# Editing a nanobody against EsiB

The target is secretory immunoglobulin A-binding protein EsiB from an unclassified Arsenophonus.

Target sequence: MSAAYKQETDAQNNLAVLYATGKGIKKNIFRAIMWFATAAKLNNTVAKENLTRLQTSLVVKPTDLKLSKKYD

Starting nanobody binder, numbered sequentially along the chain: EVQLVESGGGLVEAGGSLRLSCVASGLTFSDYNLAWFRQVPGQEREFVSHIDFDGRKTYYADSVKGRFTISRDNAKNAMYLQMNELKPDDTAVYYCAAADIFNSGYRSAEDYDFWGQGTQVTVSS

The predicted pose of the binder on its target:
């Protein structure tokens, strides 16, 4: 992975965190997943870890536990 | 408005037990890693315990390991600290803290975004 790709995918990861937390922009979980996945597909390891954390957090919510069982 | 509110502190004799609670409003605990810190006047906040957002990873300061147990109940938006075999050295103000799940640090006060106002625990000899 070249340095140029790492800079771009770090920015994608940071944008995803903003969407996931709503810090400074309106919270949007769909866009957070999209940007984490985009960066992870380009081998950004922080984004891979963050995508896993976000997906796990959605599964352990009371409402998301019902959705998780549906898709397991 | 985010608020973390601790309760359950008080005066207890050495060897006794207390259970601290932290309840949140304005945020959903399942989106956060949580911790307990404590502070004696004139000293920096000291890490006590940490629990990951899903409850699968827990960490303890060496000074409390085996005596304290952190837990969480995401359905009640609450976190707990069971404190057994209390010692005078455990006397402090105990703080509830929360960090988003994308922060990988856990031992430093700077790792946490939200804080409660604290609850006093006093352990007498």

All structures and binding effects here are computed estimates that await experimental confirmation.

## F53I and I101L

With F53I and I101L on the binder, predicted affinity decreases relative to the starting design. The edits replace an aromatic ring in CDR2 and move a side-chain branch in CDR3. Neither design docks reliably, so contacts cannot explain the difference. The starting design remains the current lead.

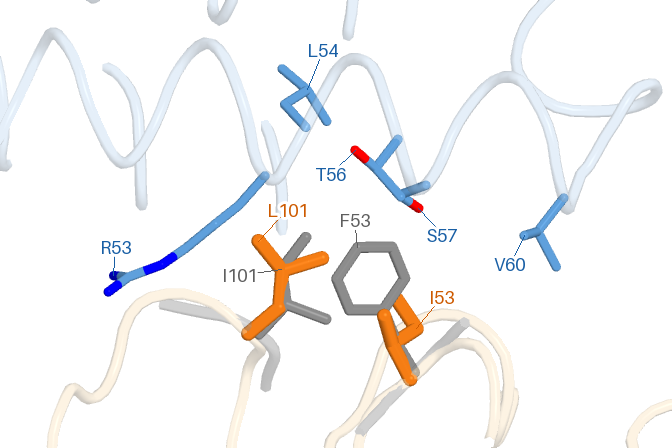
Binder edits I101L and F53I, with old side chains gray, new ones orange, and target R53, L54, T56, S57 and V60 blue. Throughout, dashed lines are the polar contacts of just the one model drawn; the text goes by what most predictions agree on, which may be fewer bonds.

## S30T and D31E

For this binder, S30T with D31E is predicted to help binding. A defined pose emerges in which CDR1 residue T30 grazes target S57 and E31 forms a salt bridge with K27 in a target loop. Glutamate reaches one methylene farther than aspartate, which may suit that lysine, although neither edit is tested alone. Both are carried forward.

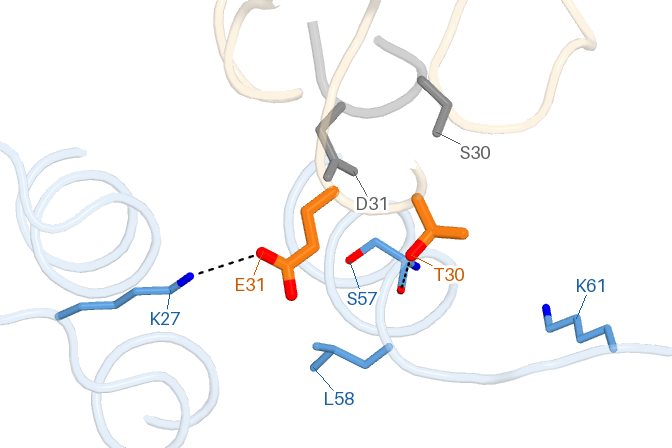
D31E and S30T beside target K27, S57, L58 and K61.

## L34M and F102Y

Once L34M and F102Y are introduced, the modelled interaction strengthens. Binder position 34 in CDR1 makes no lasting target contact before or after. In CDR3, Y102 covers the same helical patch as F102: target V17, A20, T21, F36, N50 and L54. This largely nonpolar surface suits either ring. Binder F53 meanwhile loses contact with target R53, so the contacts leave the gain unexplained. Both edits are kept.

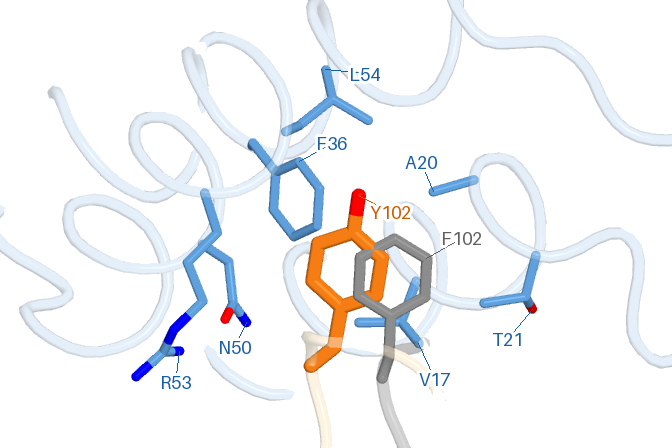
F102Y among target V17, A20, T21, F36, N50, R53 and L54.

## D111S

Checked in silico, D111S looks like a wash. Neither aspartate nor serine at this CDR3 position engages the target consistently, which may be why losing the charge matters little even though the pose moves. The edit is not kept.

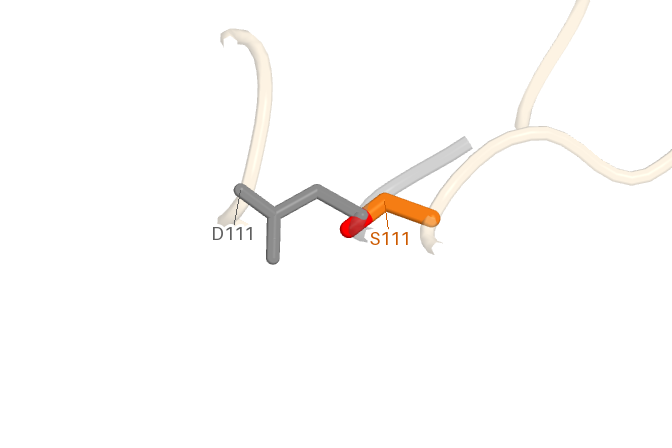
D111S, with no target residue close enough to draw.

## F53E and Y102F

The computed affinity of the F53E and Y102F mutant declines sharply relative to the current lead. Binder F53 normally lies against T56, S57 and V60 on a target helix, but the mutant has no reliable pose. Since phenylalanine has already occupied the patch around binder position 102, the likelier cause is glutamate's charge against an uncharged surface. Both edits are discarded.

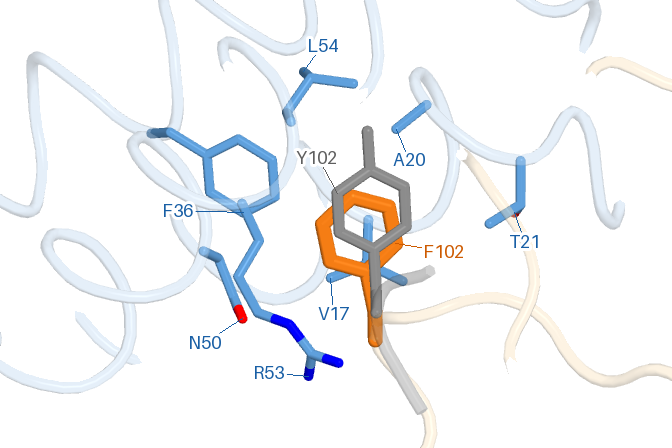
Y102F with target V17, A20, T21, F36, N50, R53 and L54.

## T28V and I101M

With T28V and I101M, predicted affinity decreases relative to the current lead. Beforehand, binder T28 in CDR1 brushes target K27 and binder I101 rests against target R53; afterward, docking is uncertain. The lost hydroxyl or the more flexible methionine could be responsible, and neither edit is kept.

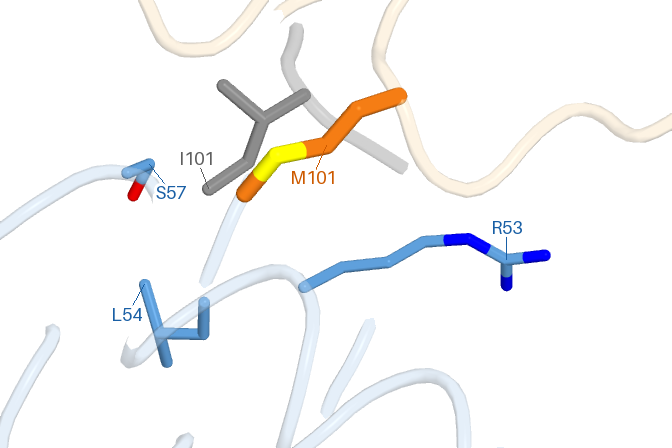
I101M near target R53, L54 and S57.

## E31T, F53N, D54N and Y102S

Together, E31T, F53N, D54N and Y102S are predicted to hinder binding severely. The binder gives up the charge that pairs with target K27 and both aromatic rings that lie on the target's helices, while its D54, which touches target V60, becomes neutral. No dependable pose remains, and the loss cannot be assigned to one edit. The current lead stands.

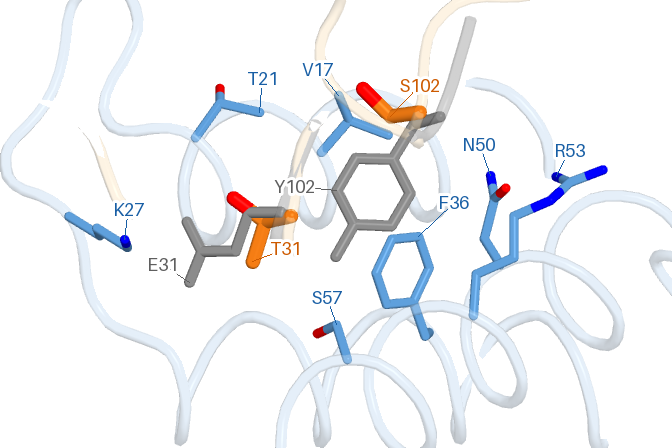
Y102S and E31T laid onto the earlier pose, with target V17, T21, K27, F36, N50, R53 and S57.

## I51L and Y102S

Once I51L and Y102S are introduced, the modelled interaction weakens greatly, and the binder can no longer be placed with confidence. Its I51 in CDR2 has no stable target contact to lose, whereas Y102 spans the patch around target V17, F36 and L54. Serine is probably too small and polar to replace that ring, though I51L may contribute. Both are dropped.

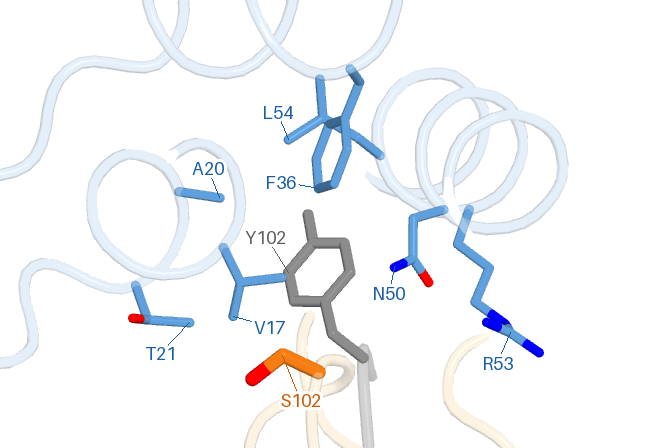
Y102S laid onto the earlier pose, with target V17, A20, T21, F36, N50, R53 and L54.

## I101T and D113I

Checked in silico, I101T with D113I looks like a major downgrade. In the current lead, these CDR3 residues do different jobs: I101 leans on target R53, and D113 forms a salt bridge with target loop residue K23. The mutant has a smaller, more polar side chain at the first site, no charge at the second, and no clear pose. Either loss could matter, and neither edit is retained.

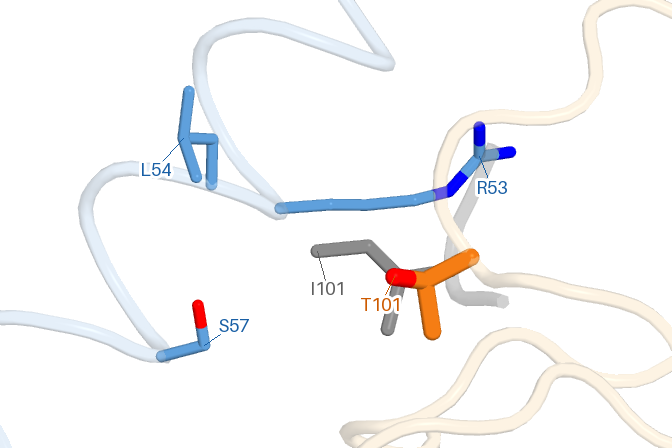
I101T beside target R53, L54 and S57.

## D54S

The computed affinity of the D54S mutant is on par with the current lead. Serine gives up this CDR2 position's contact with target V60, while binder F53 regains contact with target R53. The two changes may offset each other, or the aspartate may contribute little. D54 stays.

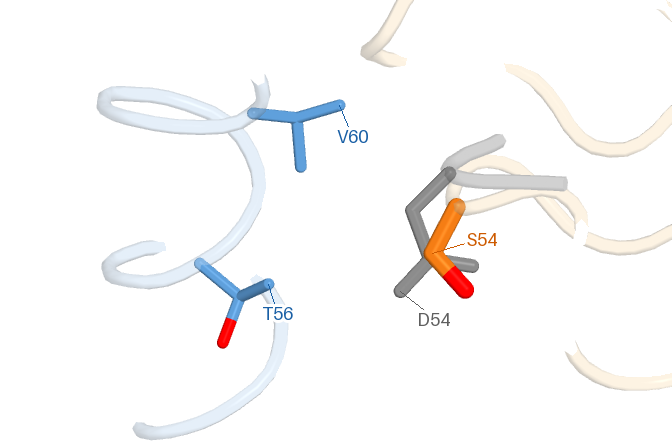
D54S near target T56 and V60.

## T30V, E31D, Y102F and S104T

With T30V, E31D, Y102F and S104T, predicted affinity decreases. In the current lead, T30 sits against target V60, E31 pairs with target K27, Y102 covers the nonpolar patch, and S104 in CDR3 has no regular partner. The mutant does not dock convincingly. A shorter acid may reach the lysine less easily, but the other edits obscure the cause. None is kept.

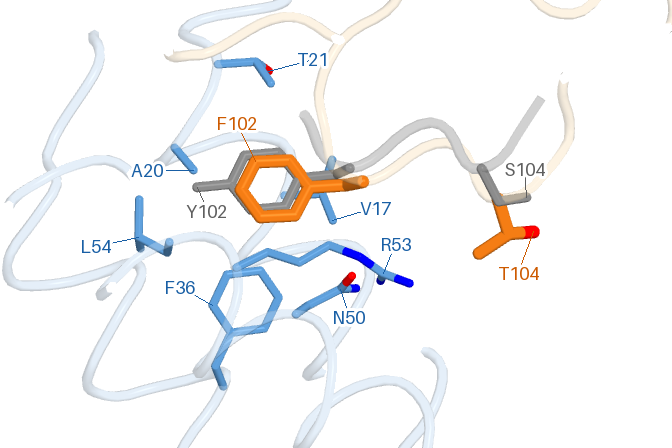
Y102F and S104T with target V17, A20, T21, F36, N50, R53 and L54.

## T28E and T30A

For this binder, T28E with T30A is expected to hinder binding. E28 loses threonine's light touch on target K27 and forms no salt bridge despite its complementary charge. A30 only skims target S57, whereas T30 rests on target V60. Reduced CDR1 packing may explain the decline, and both threonines stay.

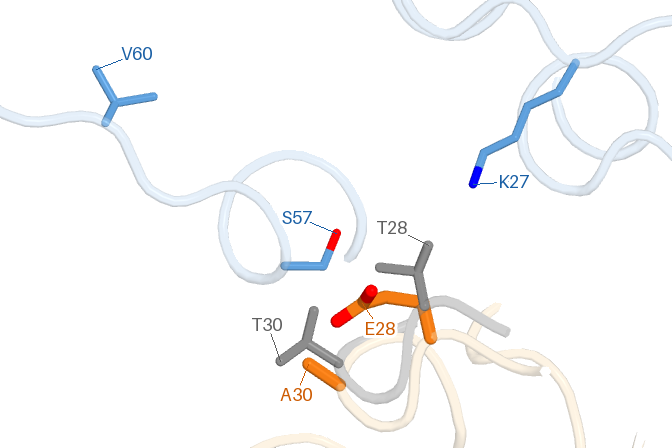
T30A and T28E near target K27, S57 and V60.

## A99I and D111K

Once A99I and D111K are introduced, the modelled interaction strengthens. Neither CDR3 position holds a target contact before or after, so the contacts offer no explanation. An indirect effect on loop shape is possible, and both edits enter the current lead.

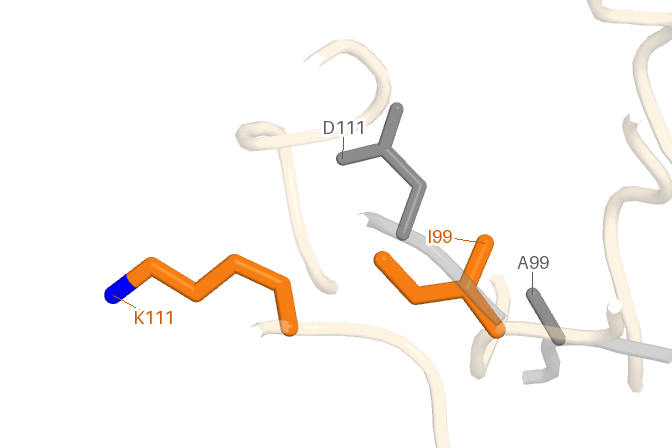
A99I and D111K, with no target residue close enough to draw.

## D52S, Y102F, S104T and G105P

Checked in silico, the D52S, Y102F, S104T and G105P mutant looks like a downgrade. Binder F102 keeps tyrosine's partners, and T104 gains a glancing contact with target R53. Binder positions 52 in CDR2 and 105 in CDR3 remain unengaged, yet the pose moves. Proline may restrict the CDR3 backbone unfavorably, although its effect is not isolated. All four edits are dropped.

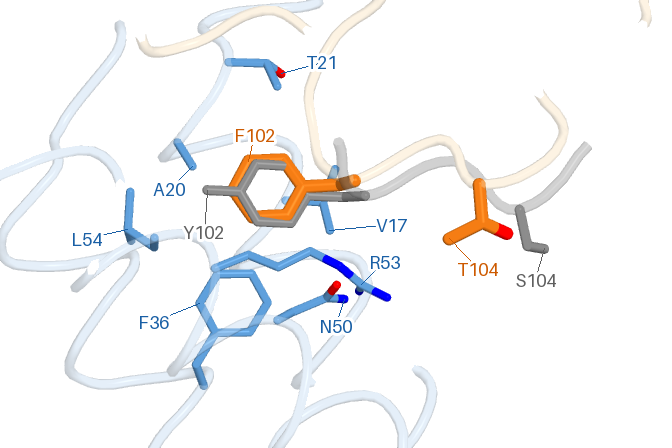
Y102F and S104T beside target V17, A20, T21, F36, N50, R53 and L54.

## F53L

The computed affinity of the F53L mutant improves over the current lead. Leucine stays against target T56 and S57 but releases V60, and neighboring binder D54 now meets target T56. The smaller hydrophobic side chain may let CDR2 sit more comfortably on the helix. This gain belongs to a single edit, which is carried forward.

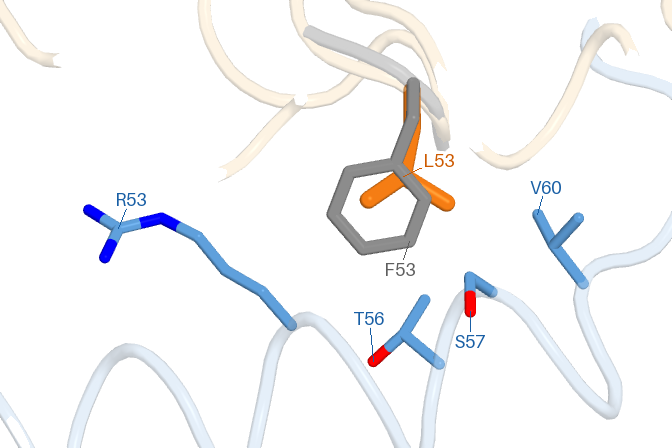
F53L, with the old binder laid onto the new pose beside target R53, T56, S57 and V60.

## D54T and D113H

With D54T and D113H, predicted affinity falls far below that of the current lead. T54 trades packing against target T56 for faint contact with T56 and V60, and H113 merely grazes target K23. A new contact between binder N74 and target P62 does not compensate. Because D54S is tolerated in an earlier mutant, the lost salt bridge to K23 is the likelier cause. Both aspartates stay.

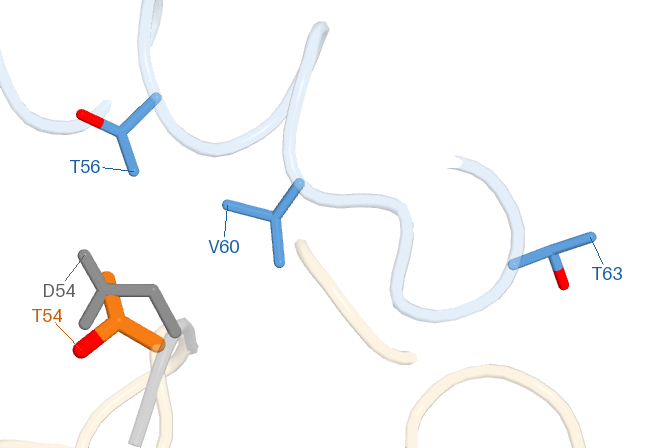
D54T near target T56, V60 and T63.

## Y102F, S104Q, G105L and A109P

Together, Y102F, S104Q, G105L and A109P are predicted to help binding. Within CDR3, F102 retains the nonpolar patch, while positions 105 and 109 still make no persistent target contact. Unlike serine, Q104 reaches target R53, lying against it and forming a hydrogen bond. Glutamine's length and amide plausibly account for the gain, but changes in loop shape may share the credit. All four edits are kept.

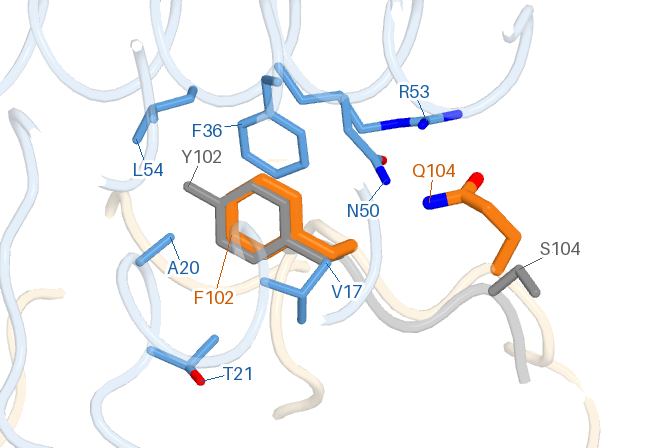
Y102F and S104Q with target V17, A20, T21, F36, N50, R53 and L54.

## T30M, L53K, I101E and D113A

Once T30M, L53K, I101E and D113A are introduced, the modelled interaction weakens drastically and no trustworthy pose remains. Charges replace the hydrophobic side chains facing target T56, S57 and R53, the acid paired with target K23 disappears, and the residue beside target V60 grows. Any of these could be costly, and the current lead is unchanged.

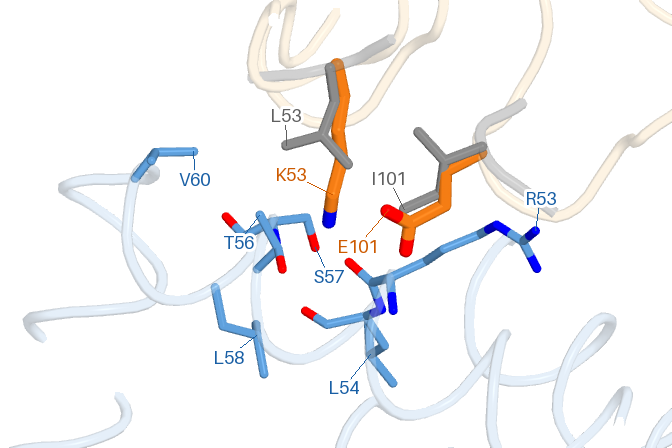
L53K and I101E laid onto the earlier pose, with target R53, L54, T56, S57, L58 and V60.

## L53F and L105P

Checked in silico, L53F with L105P looks like a large downgrade. F53 adds target V60 to its contacts with T56 and S57, while P105, like leucine, has no steady partner. The pose shifts, however, and binder D54 and Q104 lose their packing against target T56 and R53, respectively. Reversing the favorable F53L edit probably contributes, and proline may also distort CDR3. Neither edit is kept.

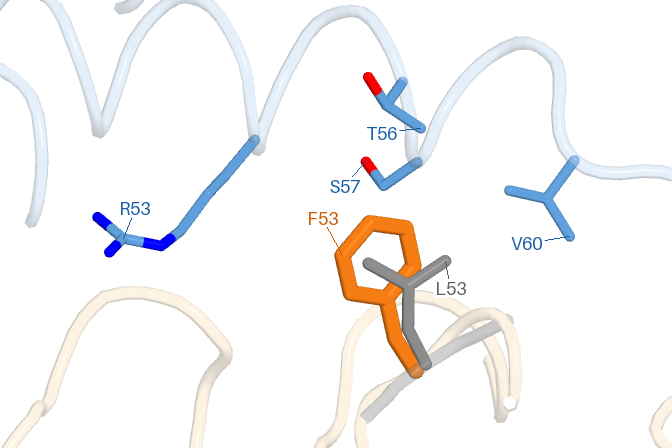
L53F, with the old binder laid onto the new pose beside target R53, T56, S57 and V60.

## The final design

The best design overall carries S30T, D31E, L34M, F53L, A99I, S104Q, G105L, A109P and D111K, with position 102 back at phenylalanine. It has a confidently modelled interface and is predicted to bind far better than the start.

Final sequence: EVQLVESGGGLVEAGGSLRLSCVASGLTFTEYNMAWFRQVPGQEREFVSHIDLDGRKTYYADSVKGRFTISRDNAKNAMYLQMNELKPDDTAVYYCAAIDIFNQLYRSPEKYDFWGQGTQVTVSS

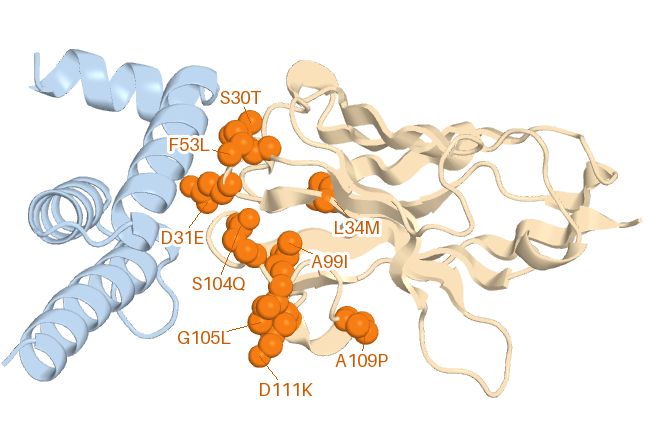
The final complex, with the target pale blue, the binder pale orange, and side chains that differ from the start as orange spheres.

The predictions favor an aromatic ring, phenylalanine or tyrosine, at binder position 102 to cover the helical patch around target V17, F36 and L54. They also favor acids facing the target's loop lysines: binder E31 for K27, and binder D113, alongside the unedited D100, for K23. Target R53 is well served by hydrophobic I101 and hydrogen-bonding Q104 from the binder. Farther along that helix, binder position 53 does better with leucine than phenylalanine against target T56 and S57, while binder T30 meets target V60.

The predictions disfavor mutants that put serine at binder position 102, remove the acid at 113, place polar or charged side chains at 53 or 101, or introduce proline at 105. Each of these warnings comes from combined edits, so the individual costs remain inferences.